# A minibinder against the DUF2591 domain-containing protein of Pseudomonas abyssi

Target sequence: MSTIDIKTSELHGVALDWAVFCARYPGIQPTICVQDAREYQAREGATPILFPRSVTLTYQGAYGSRNHWSPSTDWAVCGPMIHACAIELSPGDGWQSDGGGCWGALMITDKAEANCSFVTADGETPQIAACRAFVAAKLGDTVSVPSELLS

Starting binder sequence: RFVERDARLNDFKVRVLIDRRLDREQRRRVLRQVGRFLRKERREIRREDLDDRDVFERIVLRFPIDDFDFIAFIWIFADNQIRVIVYPRRRRR

Structure prediction before any mutation:
């Protein structure tokens, strides 16, 4: 499995989700489900339908269910992490964005093994900011991610 | 005399020196207040365009359990480093 080093502050999408999982569950990894881009033509001469490449992450739940893992876009996955880590969220200097707003996250890392005493992160959404802060707190400012998570 | 902690403010590396007299819970509260202040002020630092001058800021941190105020002194350096020193100051009555 080939990996690429990425700054935690630049993680997004499935790569960010993967990093959050690895930070939350040391020693295990989620299942990477890749569907390659393909064309489908219903008949000769028809306009082809394009199915873009997609990547999703799943894991086996406590009772054997197969669950999707998408904390950077799904409040239901992200919320428990925010609560457990007491992650503080605020609209940041969103004035630099075109009205979408920039969110900030603050997490205290005062455990003995922590690499820093607090981290902050920015994101386009509260979930992205929270996920980046969590990853920075647990894994640092650079993360190695499988290259297949990058498009 | 100080407990040293490394922290991150986005792309800035922050060194926090905290007086050893603070226990673990007081240290957590100090770090949270420092983090809140630096996050809020980060945009001002960038707008002012850091030159050779240090930016000095003083924050009074009040702990409701103790009679001490704590003062945070903040230095910002041109190489994206921030140094924070937190030490006690007796509260005047």
């Amino acid at each position: 499995m080939s990996t690429i080093d990425i700054k935690t502050s630049e993680l997004h999408g499935v790569a960010l989700d993967w990093a959050v999982f690895c930070a939350r569950y040391p020693g295990i990894q989620p299942t990477i489900c890749v569907q390659d881009a393909r064309e489908y033509q219903a008949r000769e001469g028809a306009t082809p339908i394009l199915f873009p490449r997609s990547v999703t992450l799943t894991y086996q739940g406590a009772y054997g269910s197969r669950n999707h893992w998408s904390p950077s876009t799904d409040w239901a996955v992200c919320g428990p992490m925010i609560h457990a880590c007491a992650i503080e969220l605020s609209p940041g200097d969103g004035w630099q964005s075109d009205g979408g707003g920039c969110w900030g996250a603050l997490m205290i890392t005062d455990k003995a093994e922590a690499n820093c005493s607090f981290v902050t992160a920015d994101g386009e959404t509260p979930q992205i900011a929270a996920c980046r802060a969590f990853v920075a707190a647990k894994l640092g400012d650079t993360v190695s991610v499988p290259s297949e998570l990058l498009s | 005399r100080f407990v040293e902690r490394d922290a991150r403010l986005n792309d800035f590396k922050v060194r926090v020196l905290i007086d050893r007299r603070l226990d673990r819970e007081q240290r957590r509260r100090v770090l949270r207040q420092v983090g809140r202040f630096l996050r809020k002020e980060r945009r001002e630092i960038r707008r002012e365009d850091l030159d050779d001058r240090d930016v000095f800021e003083r924050i009074v941190l009040r702990f409701p359990i103790d009679d001490f105020d704590f003062i945070a002194f903040i230095w910002i350096f041109a190489d994206n480093q921030i140094r924070v020193i937190v030490y006690p100051r007796r509260r005047r009555r």

All structures here are computed models, so every effect on binding is a prediction rather than a measurement.

## The first helix and its flanking segments

In trial 1, R32M with R36H is predicted to reduce affinity relative to the starting design, which is the first baseline. Both arginines lie on the binder's first helix and form salt bridges with the target's Glu88, and Arg32 also rests against target Leu106 and Ile108. The variant cannot be placed reliably on the target. Methionine is neutral and histidine mostly so, which suggests that the loss of charge pairing is responsible.

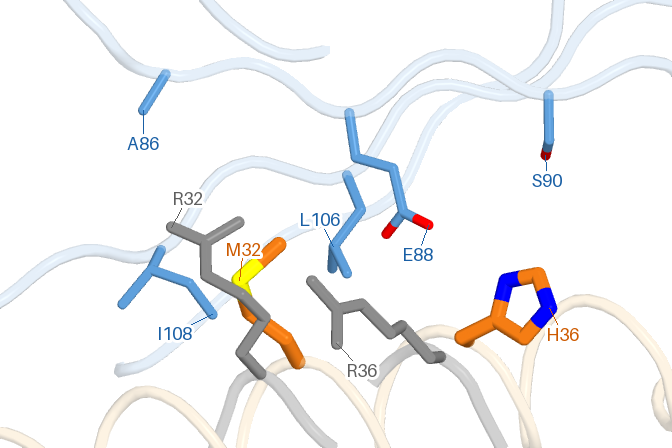
R32M and R36H near target Glu88, Leu106 and Ile108, with old side chains in gray, new ones in orange and target residues in blue. Here and below, any dashes link polar atoms that lie close in one sampled model; the text goes by what most predictions agree on, which may be fewer bonds.

The predicted outcome of trial 2, R5Q with R42F, is a wash, and the baseline stands. On the binder's first strand, Gln5 trades the arginine's contact with target Ser117 for contacts with Asn115 and Cys116, including a hydrogen bond to the Cys116 backbone. In the loop after the helix, Phe42 gives up a salt bridge to target Asp122 and finds no stable partner. The effects may cancel, or both may be small.

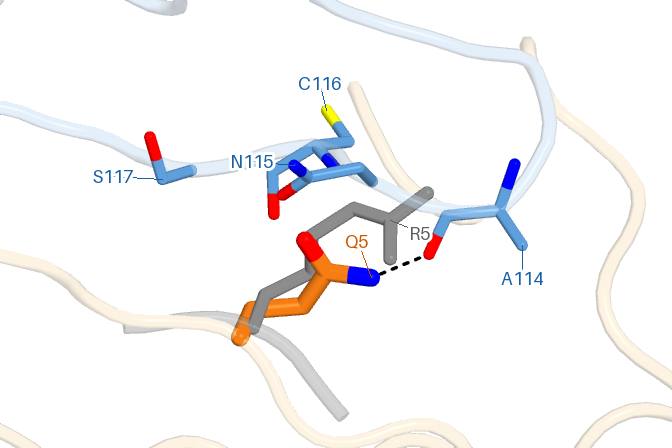
R5Q beside target Asn115, Cys116 and Ser117.

Trial 3 tests R36H alone, and the computed verdict is unfavorable. With the Arg36 salt bridge to target Glu88 removed, the model finds no dependable binding mode, even though Arg32 remains. Histidine is probably too short and too weakly charged to stand in for arginine.

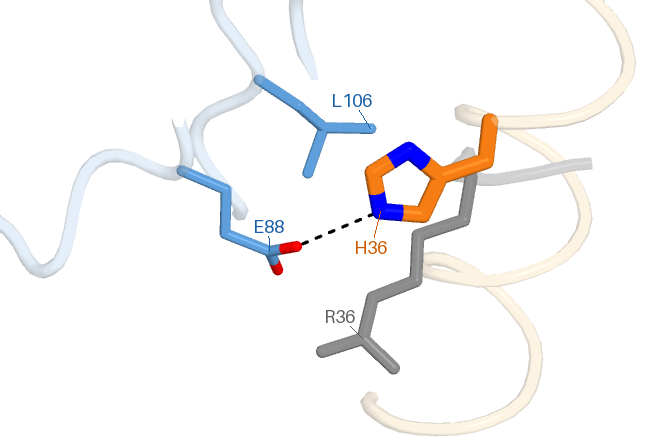
R36H near target Glu88 and Leu106.

## The paired strand and the helix face

In trial 4, R8K with L38Q is expected to weaken binding relative to the baseline. Binder Arg8 hydrogen-bonds through its backbone to target Phe118 and Thr120, pairing strand with strand, while its side chain meets Val119 and forms a salt bridge with Asp141. Leu38, on the helix, only grazes Phe118. The variant's placement is uncertain. Lysine keeps the charge, so a polar glutamine beside the aromatic ring is a plausible cause, though the replacements are not separated.

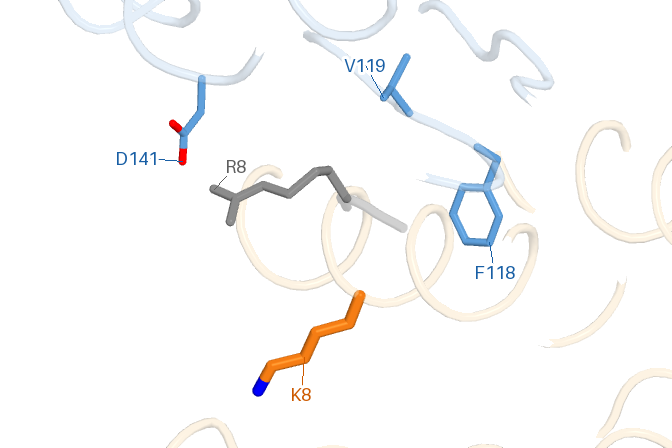
R8K, overlaid on the earlier design's pose, with target Phe118, Val119 and Asp141.

For L9W, in trial 5, the modelled result is a loss. Binder Leu9 sits on the paired strand against target Thr120, and with tryptophan there the complex is no longer well defined. The large indole may not fit where the two backbones must approach closely.

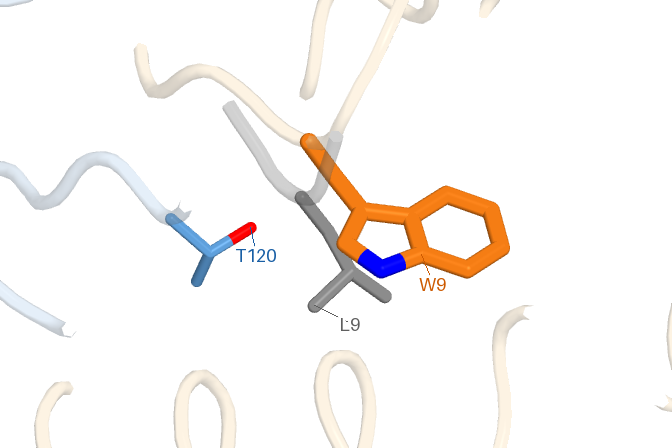
L9W beside target Thr120.

Trial 6 combines R32I and R36F, and the prediction is unfavorable. Both binder salt bridges to target Glu88 are removed, and no convincing complex forms. Hydrophobic side chains might seem suited to nearby Leu106 and Ile108, but they offer the carboxylate nothing.

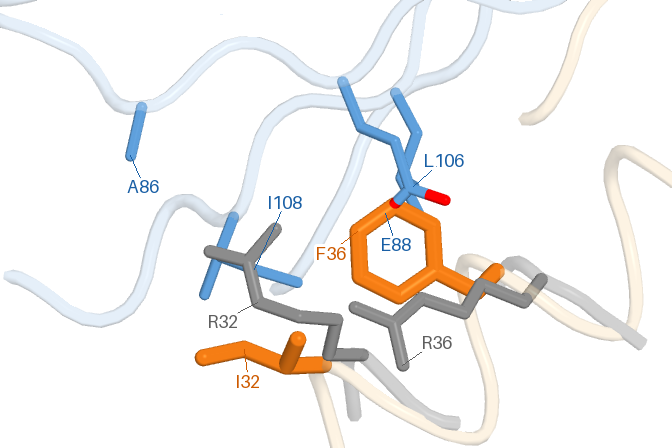
R32I and R36F, overlaid on the earlier design's pose, with target Glu88, Leu106 and Ile108.

In trial 7, V16I with R36D is predicted to lower affinity. Val16, on the binder's second strand, makes only glancing contact with target Ser117 and Phe118, and isoleucine is a modest enlargement. Aspartate, however, puts a negative charge where Arg36 pairs with Glu88. Repulsion is the likelier reason that the variant has no trustworthy placement.

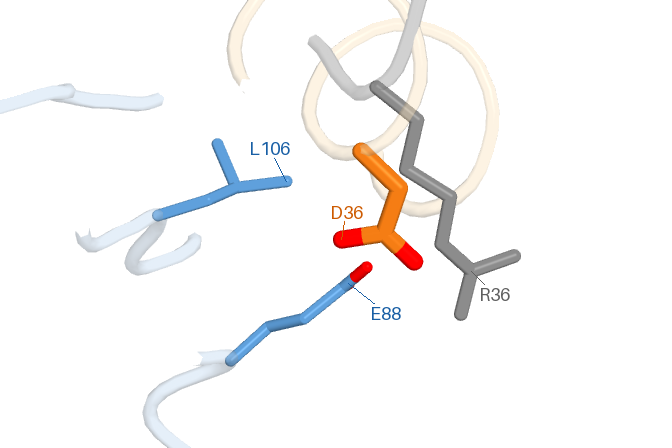
R36D, overlaid on the earlier design's pose, with target Glu88 and Leu106.

The computed outcome of trial 8, R24K with V34Q, is a loss. On the baseline's helix, Arg24 forms a salt bridge with target Asp110 and Val34 lies against Phe118. The variant's binding mode is unresolved. As in trial 4, a charge-preserving replacement accompanies a glutamine next to Phe118, which hints that the ring prefers nonpolar neighbors.

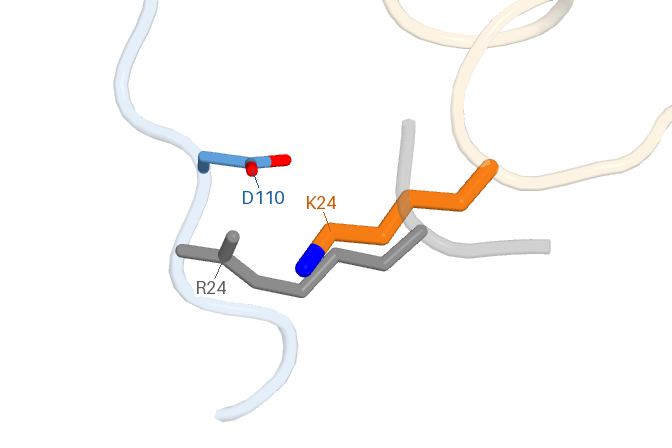
R24K near target Asp110.

## Around target Asn115 and Cys116

Trial 9 pairs R5L with R24Y, and the modelled effect on binding is favorable. Binder Leu5 touches target Asn115, whereas the arginine touches Ser117. Tyr24 exchanges the salt bridge to Asp110 for a hydrogen bond and also lies against Ala114, Asn115 and Cys116. Tyrosine plausibly suits this site because it offers both a polar tip and a broad ring, although the credit belongs to the pair.

Elsewhere, binder Arg27 gains a hydrogen bond to Asn115, Arg28 meets Cys116, and Asn10 gains a backbone-to-backbone bond with Thr120. This design becomes the baseline.

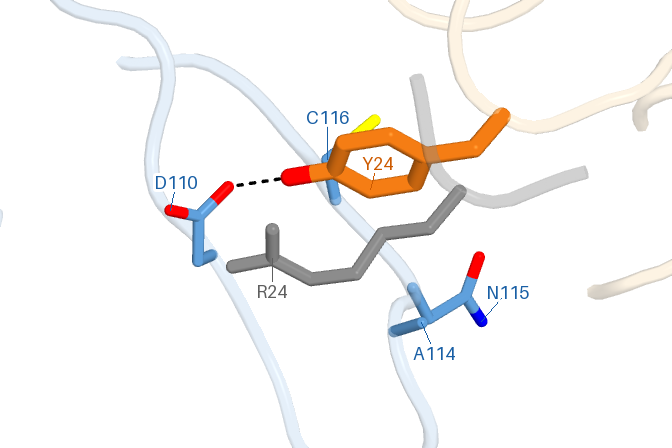
R24Y with target Asp110, Ala114, Asn115 and Cys116.

In trial 10, D6Y with R8K is expected to reduce affinity compared with the new baseline. Both positions belong to the binder's paired strand, where the Asp6 backbone bonds to target Ser117 and the Arg8 backbone to Phe118 and Thr120. The variant does not dock with any certainty. Either side chain could in principle leave those backbone bonds intact, so the contacts do not explain the result. Lys8 is common to this trial and trial 4, but is never tested alone.

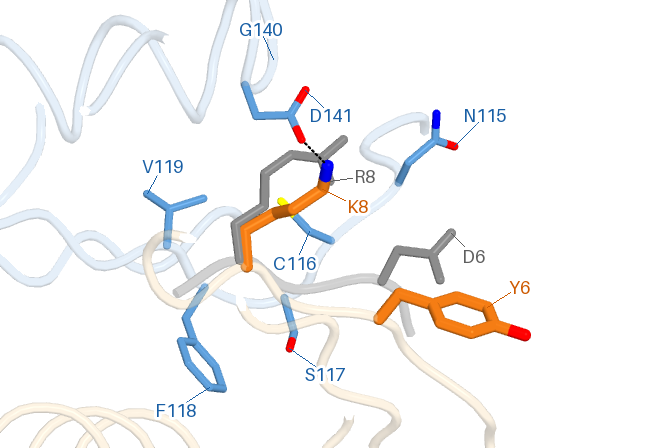
D6Y and R8K along target Asn115 to Val119 and near Asp141.

For R27W, in trial 11, the predicted result is a loss. Arg27 reaches from the binder's helix to hydrogen-bond with target Asn115, and the tryptophan variant has no well-supported position on the target. A rigid, bulky ring probably cannot reproduce the reach of the flexible arginine.

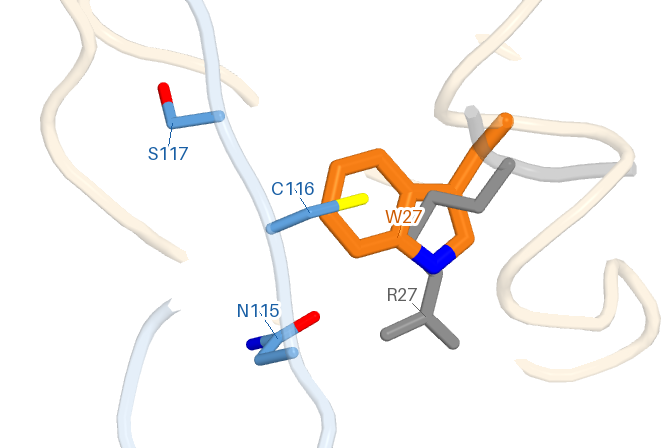
R27W, overlaid on the earlier design's pose, with target Asn115, Cys116 and Ser117.

Trial 12 tests L31F with R36A, and the computed call is unfavorable. Binder Leu31 covers target Cys116, Ser117 and Phe118 from the middle of the helix, and alanine at position 36 cannot pair with Glu88. The modelled complex becomes unreliable. Given trial 3, losing Arg36 could account for this without any fault in Phe31.

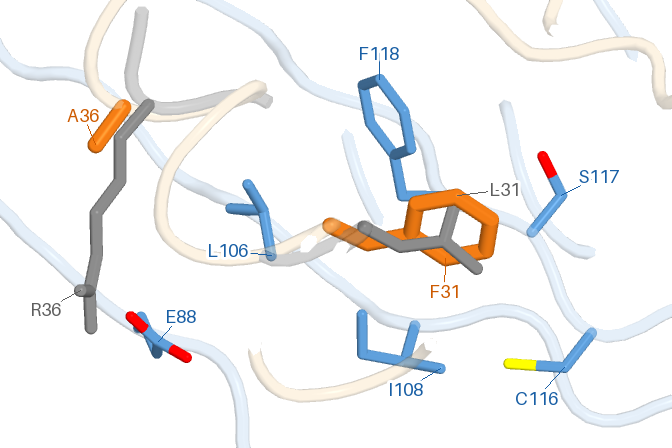
L31F and R36A with target Glu88, Cys116, Ser117 and Phe118.

## The strand end at target Thr120

In trial 13, N10S is predicted to preserve affinity, and the baseline is unchanged. Asn10, in the loop just past the binder's first strand, hydrogen-bonds to the Thr120 backbone and to Asp122 of the target. Serine loses the bonds to Asp122 but keeps the backbone pairing with Thr120, suggesting that the main chain matters most here.

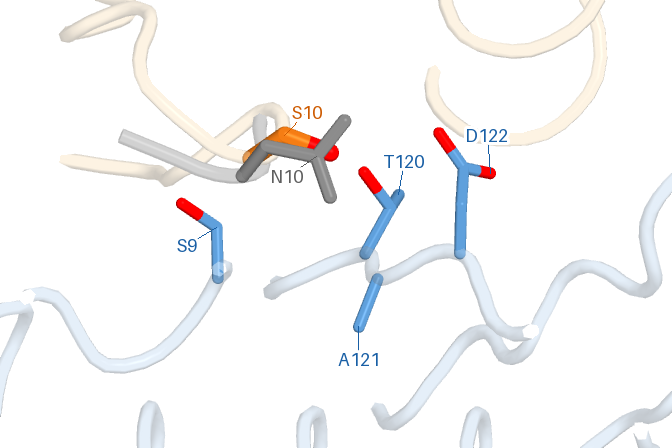
N10S near target Thr120, Ala121 and Asp122.

The predicted outcome of trial 14, R8S with L9H, is a large gain. Binder Ser8 keeps the backbone bonds to target Phe118 and Thr120 while shedding the arginine's contacts with Val119 and Asp141. His9 hydrogen-bonds to Thr120, which leucine merely touches, and binder Lys13 picks up a salt bridge with Asp141.

Position 8 evidently need not be long or charged, and histidine, smaller than tryptophan, may be well matched to the threonine hydroxyl. The share of each replacement is unknown. Both are carried into the new baseline.

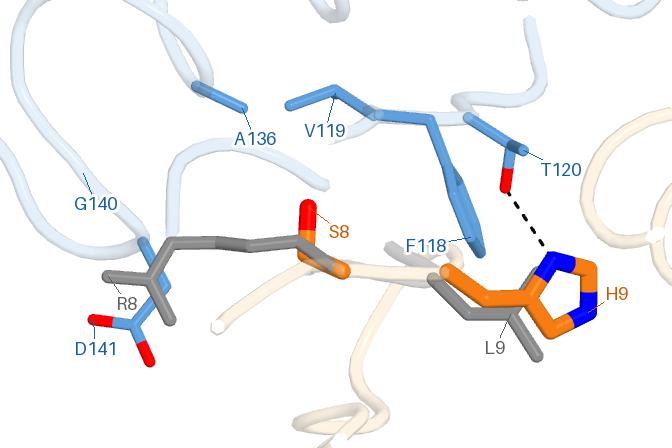
R8S and L9H with target Phe118, Val119, Thr120 and Asp141.

## The rim and the length of the helix

Trial 15 combines L5W and R42L, and the modelled effect is strongly unfavorable. Binder Leu5 only brushes the target in this baseline, whereas Trp5 lies against Asn115 and Cys116 and hydrogen-bonds to both. Leu42 loses the arginine's contact with target Gly92 and its salt bridge to Asp122, although binder Arg43 now pairs with Asp122 and touches Cys102. These contacts do not account for so large a loss, particularly since trial 2 removes Arg42 with little net effect.

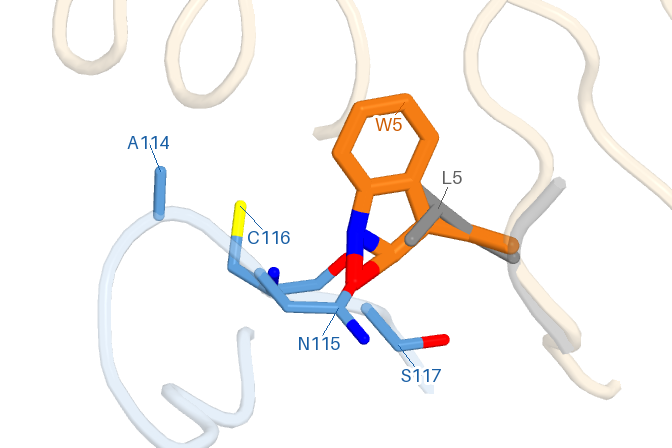
L5W beside target Ala114, Asn115, Cys116 and Ser117.

In trial 16, R28S with L31F is expected to leave affinity about the same. On the binder's helix, Ser28 gives up the salt bridge to target Asp110 and the contact with Cys116, and only skims Ile108. Phe31 covers the same residues as leucine. Binder Arg32 gains a hydrogen bond to the Ala86 backbone and Arg39 touches Thr120, while Tyr24 leaves Ala114. Phenylalanine thus appears tolerated in this setting, but neither replacement is kept.

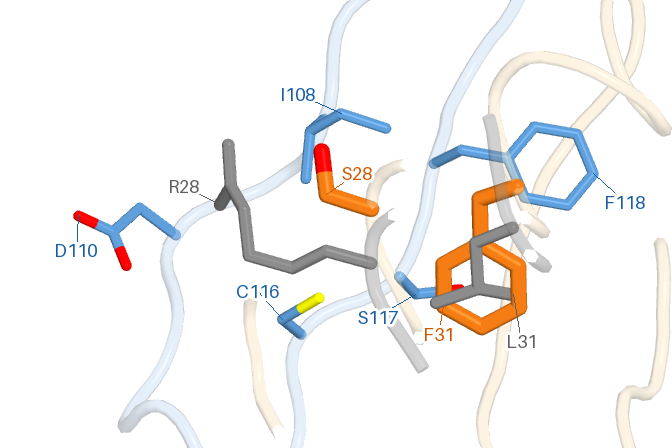
R28S and L31F with target Ile108, Asp110, Cys116, Ser117 and Phe118.

For R39L, in trial 17, the computed result is a gain. Near the end of the binder's helix, Arg39 touches target Gly104, hydrogen-bonds to the Trp103 backbone and forms a salt bridge with Asp122. Leucine gives up the polar interactions and settles against Gly104, Ala105, Leu106 and Thr120. This largely nonpolar patch probably suits a compact hydrophobic side chain better than a charged one. Binder Arg42 loses its salt bridge to Asp122, while Arg43 gains contact with Cys102 and Asp122. The replacement is kept.

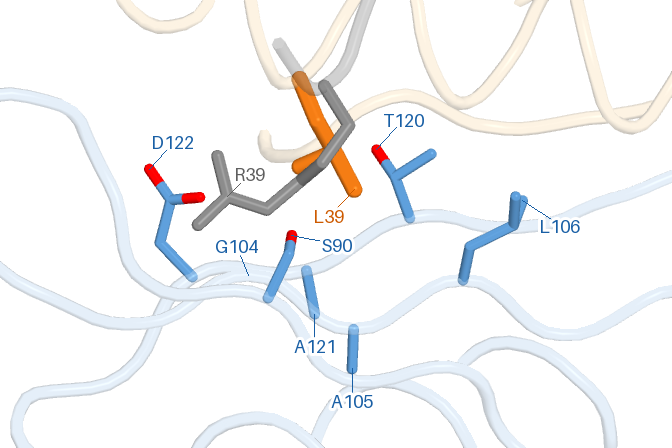
R39L with target Gly104, Ala105, Leu106, Thr120 and Asp122.

## What the target asks of a binder

The best design overall carries R5L, R8S, L9H, R24Y and R39L. It is predicted to bind far better than the starting design, through a confidently modelled interface.

Final binder sequence: RFVELDASHNDFKVRVLIDRRLDYEQRRRVLRQVGRFLLKERREIRREDLDDRDVFERIVLRFPIDDFDFIAFIWIFADNQIRVIVYPRRRRR

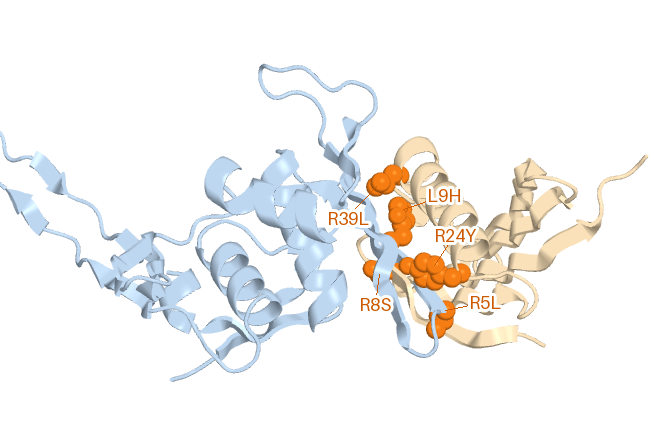
The final complex, with the target in pale blue, the binder in pale orange and side chains that differ from the start as orange spheres.

The predictions favor a binder strand, positions 6 to 10, whose backbone pairs with target Ser117, Phe118 and Thr120, with a small Ser8 and a hydrogen-bonding His9 taken together. On the helix they favor arginine at 36 and, less directly shown, at 32, both facing target Glu88. Nonpolar residues at 31, 34 and 38 surround target Phe118, and leucine at 39 covers the patch from Gly104 to Leu106. Toward target Asp110 and Asn115, the preferred arrangement is Tyr24 together with Leu5, and a long hydrogen-bond donor at 27. Binder positions 10, 28 and 42 appear more forgiving.

The models argue against replacing Arg36 and against tryptophan at 9 or 27. On evidence from paired replacements only, they also discourage glutamine beside Phe118, lysine at 8, and Trp5 with Leu42.